# Antibody recognition of ribosomal protein uS10

The target was the bacterial small ribosomal subunit protein uS10.

Target sequence: MATKPTTKKTTKKDEVQASKVRIVVRSFDYTIIDEAAKAIVETAERNGSMVSGPVPMPTKIKKFTVNRSFFVNKDARDQYEMRTHKRLIDIKEPTPKTIESLQNLHLPGGVEVEIKMI

Starting Fv, with heavy (H:) and light (L:) chains each numbered sequentially: VH: QVQLVQSGAEVQKPGASVKVSCKASGYTSEIASYNWVRQATGQGLEWMGWMGVNNSLKGYAQKFQGRVTLTRNTSISTAYMELTSLRSEDTAVYYCATTGRSDSGSIFALDYWGQGTLVTVSS VL: DIQLTQSPSSLSASVGDSVTITCRASQGKDDYLAWYQQRPGKVPEVLIYAASNLASGVPSRFSGSGSGTDFTLTISSLQPEDVATYYCQKDLFFLVTFGQGTRLEIK

All structures and binding outcomes described here were computed, and none was measured.

## The CDR-H3, light-chain and CDR-H1 loops

The first design combined H:D103->E in CDR-H3, L:Y32->F in CDR-L1 and L:L92->E in CDR-L3, and it ranked lower than the starting antibody. The mutations lengthened an acidic side chain, removed a hydroxyl and replaced a hydrophobic group with a charge. Neither antibody could be placed reliably on the target, so contacts offered no explanation. The starting sequence remained the parent, the design on which the next mutations were made.

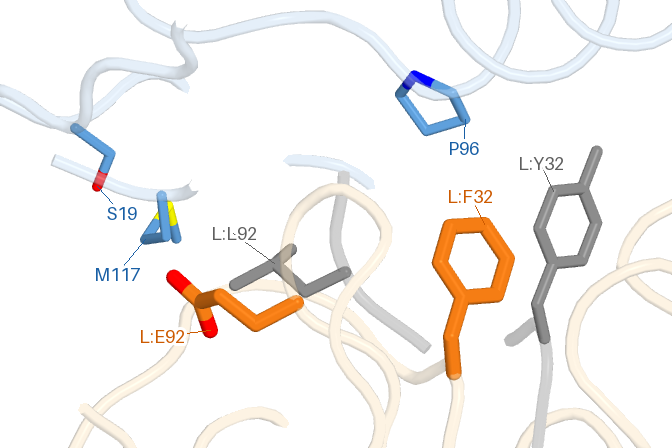
L:Y32->F and L:L92->E near target S19, P96 and M117, with old side chains in gray, new ones in orange and target residues in blue. These views use one predicted model apiece and draw its polar contacts as dashes; a bond that most other predictions lack is treated as absent in the text.

H:S33->N, in CDR-H1, was favored by the calculation. Where the serine parent had no well-defined binding mode, the asparagine formed a hydrogen bond to Q103 on a target helix. An amide reaches farther than a serine hydroxyl and can both donate and accept hydrogen bonds, which plausibly made it a better partner for glutamine. This design became the parent.

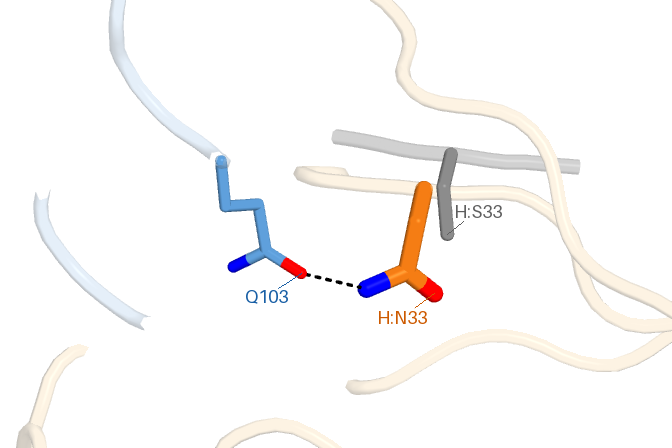
H:S33->N beside target Q103.

## CDR-H2 and CDR-L3 along the target's last strand

With H:S56->T in CDR-H2, the modelled interaction got weaker. The serine had hydrogen-bonded to the backbone of target V111, just before the strand, whereas the threonine design had no dependable pose. Threonine retains the hydroxyl, so the lost bond had no obvious chemical cause, although the added methyl may have fitted poorly in this parent. Serine was kept.

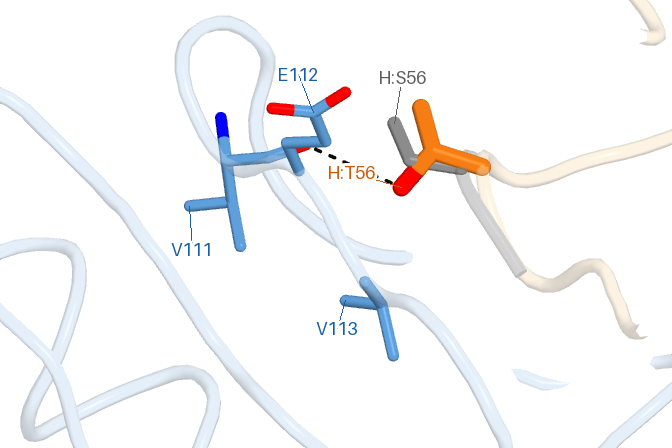
H:S56->T with target V111, E112 and V113.

L:L92->E, now made alone, was strongly disfavored. The leucine had only grazed target M117, yet with glutamate the complex could no longer be placed with confidence. A carboxylate is costly to strip of water and may have been ill suited to the neighborhood of a methionine, or it may have disturbed CDR-L3 itself. The mutation was discarded.

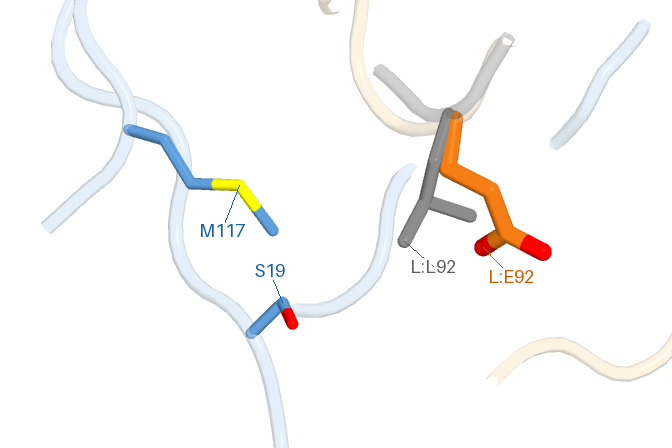
L:L92->E, overlaid on the parent's pose, with target S19 and M117.

## The target helix around Q103

H:N54->K in CDR-H2 was expected to enhance affinity greatly. The asparagine had brushed target L105 and H106, while the lysine packed against N104 on the helix. Elsewhere, H:N33 gained packing on Q103, H:S56 a hydrogen bond to the V113 backbone, and L:F94 contact with K116. H:N55 gave up its packing on L105, and L:F94 left I99. No salt bridge to the lysine appeared, so its reach and the accompanying adjustment of the interface were likelier explanations than its charge. The lysine was carried forward.

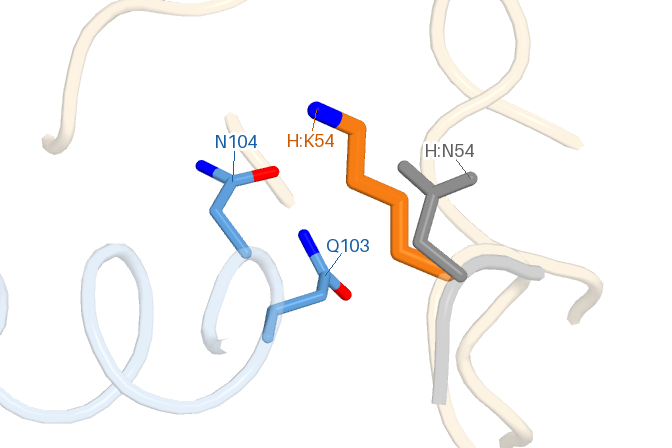
H:N54->K with target Q103 and N104.

The modelled interaction strengthened with H:G52->A, also in CDR-H2. Glycine had made only marginal contact with target Q103, and the new methyl group packed against it, although L:F93 lost contact with I99. Alanine probably filled a small gap and may also have restrained the loop. It joined the parent.

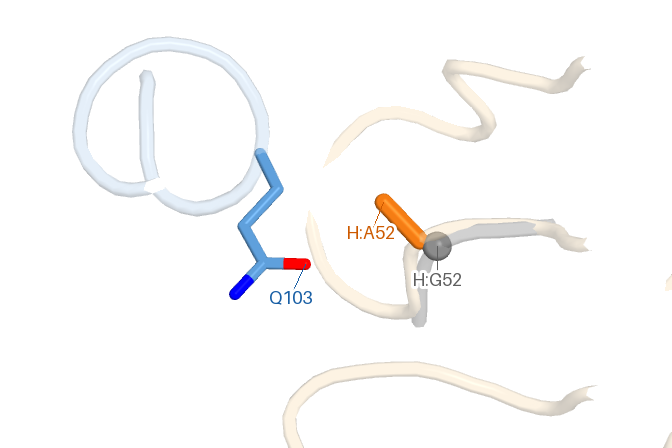
H:G52->A beside target Q103.

## CDR-H3 and the hydrophobic patch near I115

H:R101->K in CDR-H3 left the ranking essentially unchanged. Neither basic side chain made lasting contact with the target, consistent with a position outside the interface. H:K58 picked up packing on target E112 without evident benefit, and the parent kept its arginine.

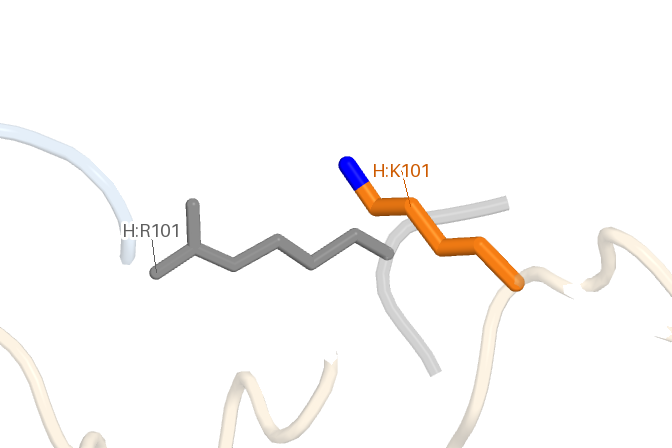
H:R101->K, with the parent overlaid on the new pose and no target residue close enough to draw.

The calculation was also indifferent to L:F94->G in CDR-L3. The phenylalanine had lain against target V21, I115, K116 and M117, whereas glycine merely skimmed I99, and H:I107 lost its own contact with I99. The contacts did not explain why removing so much packing cost so little. Evidently a side chain could touch a broad surface without being essential to the prediction. Phenylalanine stayed.

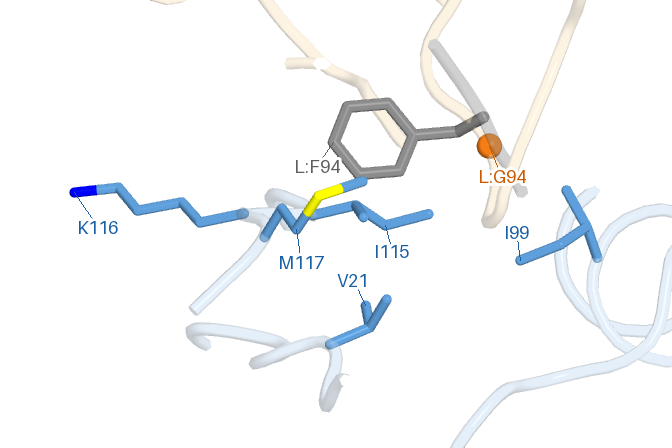
L:F94->G with target V21, I99, I115, K116 and M117.

H:G59->W in CDR-H2 was expected to reduce affinity. The glycine had scarcely reached target I115, while tryptophan packed on both I115 and M117, and L:F94 gained contact with I99. However, H:N55 lost its hydrogen bond to the Q103 backbone, H:I107 left I99, and L:F93 left V21. The bulky ring seemed to make its own contacts at the expense of others, and it was not retained.

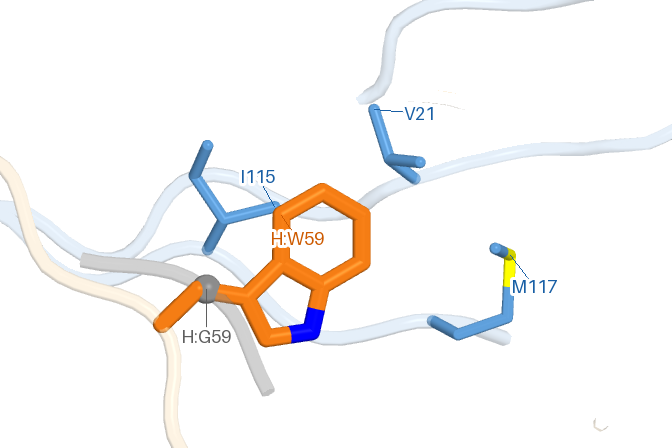
H:G59->W with target V21, I115 and M117.

## The strand edge from V111 to I115

A design combining H:A32->E in CDR-H1 with H:S56->T and H:K58->R in CDR-H2 ranked higher and became the parent. H:E32 stayed at the periphery, lightly touching target N104 as well as the Q103 that alanine had grazed. H:S56 had by then only slight contact with V111 and V113, but threonine hydrogen-bonded to the backbone of both and packed on E112. H:R58 preserved the lysine's interactions: a salt bridge to E112, packing on E114, and backbone-to-backbone hydrogen bonds with V113 and I115, like those between strands of a sheet.

Threonine showed the clearest change in contacts, but no mutation could be credited individually. Its earlier loss in a different parent suggested that its value depended on the surrounding residues.

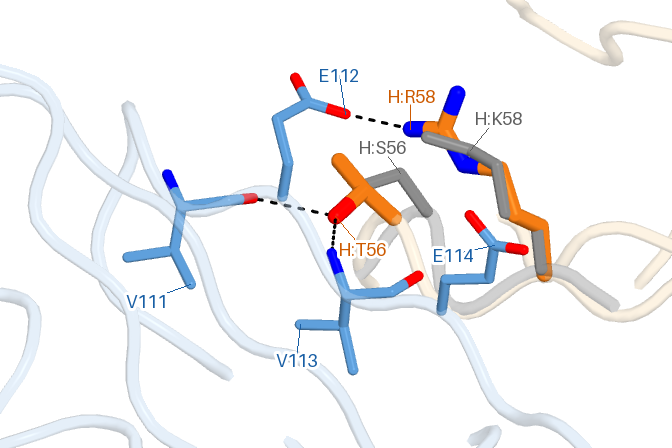
H:K58->R and H:S56->T along target V111, E112, V113 and E114.

## The helix face from I99 to N104

The calculation disfavored H:I107->N in CDR-H3. Isoleucine had packed against target E100, but asparagine found no stable contact, and the pose shifted. H:N33 lost its packing on Q103, and H:W50 lost both its hydrogen bond to Q103 and its packing on I115, while L:F93 gained I99. The nonpolar side chain had probably helped to hold the antibody in register on the helix, and it was kept.

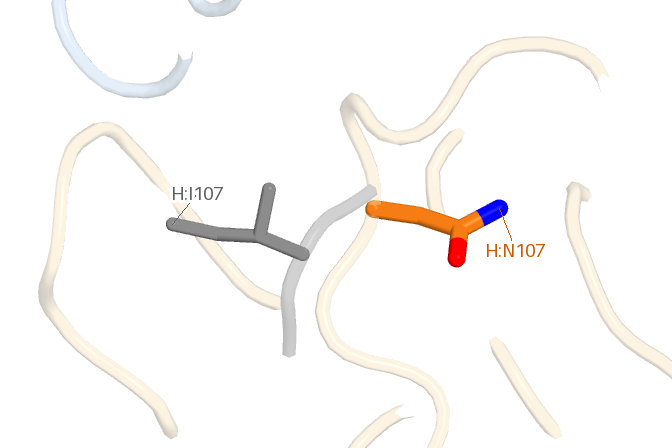
H:I107->N, with the parent overlaid on the new pose and no target residue near enough to draw.

H:A52->Q ranked far lower than the parent. Alanine had packed on target Q103, and with glutamine no reliable pose remained. Together with the glycine result, this suggested a pocket with room for a methyl group but not for a long polar side chain. Alanine remained.

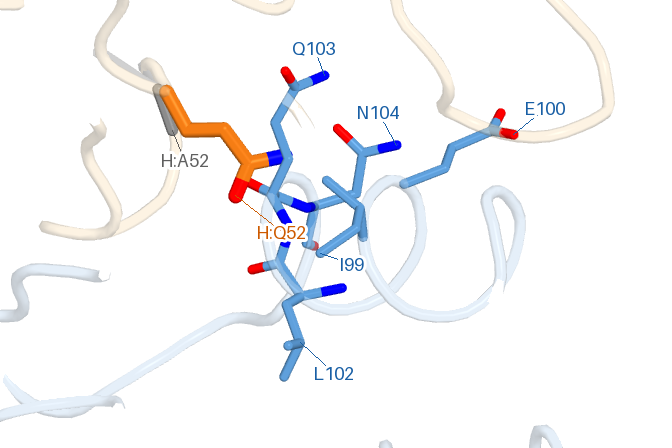
H:A52->Q, overlaid on the parent's pose, with target I99, E100, L102, Q103 and N104.

When H:E32->Q, H:K54->F and L:F94->I were made together, the modelled interaction weakened. Locally, nothing looked worse: H:Q32 turned a glancing contact into a hydrogen bond to target Q103, H:F54 packed on N104 as lysine had, and L:I94 kept the phenylalanine's partners while adding I99. L:F93 also reached I99. However, H:N33 lost its packing on Q103, H:W50 its hydrogen bond to Q103, and H:R58 its contact with E114. These losses may have outweighed the gains, though the responsible mutation could not be identified. None was adopted.

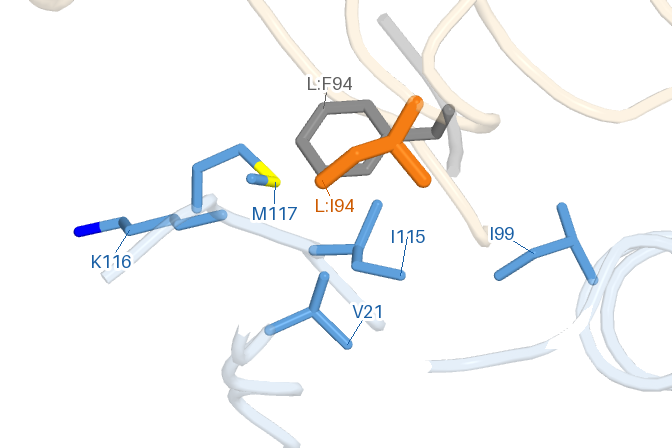
L:F94->I with target V21, I99, I115, K116 and M117.

## The backbone of V111 and V113

H:T56->V was expected to reduce affinity sharply. Valine has nearly the shape of threonine and packed on target V111, E112 and V113, but without a hydroxyl it lost the hydrogen bonds to their backbone at V111 and V113. H:R58 also lost its E112 salt bridge and E114 packing, and L:F94 left V21, while L:F93 gained I99. The hydroxyl appeared to anchor this stretch of CDR-H2 in a way that shape alone could not, so threonine was retained.

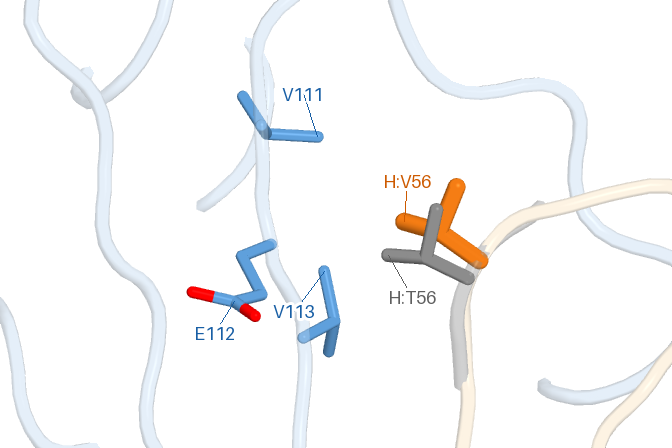
H:T56->V with target V111, E112 and V113.

## The complete interface

The best design carried H:A32->E, H:S33->N, H:G52->A, H:N54->K, H:S56->T and H:K58->R, with the light chain unchanged. It ranked far higher than the start, and its interface was predicted with confidence.

Final sequence: VH: QVQLVQSGAEVQKPGASVKVSCKASGYTSEIENYNWVRQATGQGLEWMGWMAVKNTLRGYAQKFQGRVTLTRNTSISTAYMELTSLRSEDTAVYYCATTGRSDSGSIFALDYWGQGTLVTVSS VL: DIQLTQSPSSLSASVGDSVTITCRASQGKDDYLAWYQQRPGKVPEVLIYAASNLASGVPSRFSGSGSGTDFTLTISSLQPEDVATYYCQKDLFFLVTFGQGTRLEIK

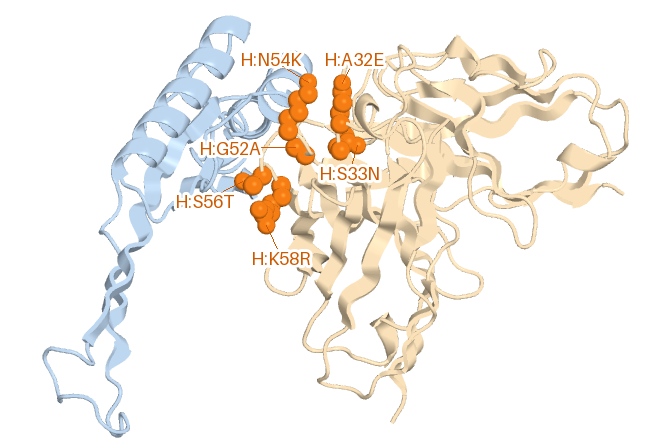
The final complex, with the target in pale blue, the binder in pale orange and the side chains that differ from the start as orange spheres.

The predictions favored a binder that gripped both the helix and the last strand of uS10, chiefly through CDR-H2. Around target Q103, they favored an amide at H:33, a methyl at H:52 and a lysine at H:54 reaching N104. H:W50 hydrogen-bonded to Q103, and H:N55 to the backbone of L102, Q103 and L105, although neither was varied. Along the strand, the preferred arrangement was a hydroxyl at H:56 for the V111 and V113 backbone, with a basic residue at H:58 pairing with E112. Framework residues H:Y60 and H:Q65 met E114.

Nonpolar packing completed the site, with H:I107 on E100, H:F108 on I99, H:L57 between helix and strand, L:Y32 on P96, and CDR-L3 around V21 and M117. The ring at L:94 appeared dispensable, and either basic residue served at H:101. The predictions argued against large side chains at H:52 or H:59, an acid at L:92, asparagine at H:107 and loss of the hydroxyl at H:56. New contacts tended to be poor trades when they disturbed the existing ones around Q103 or the strand edge.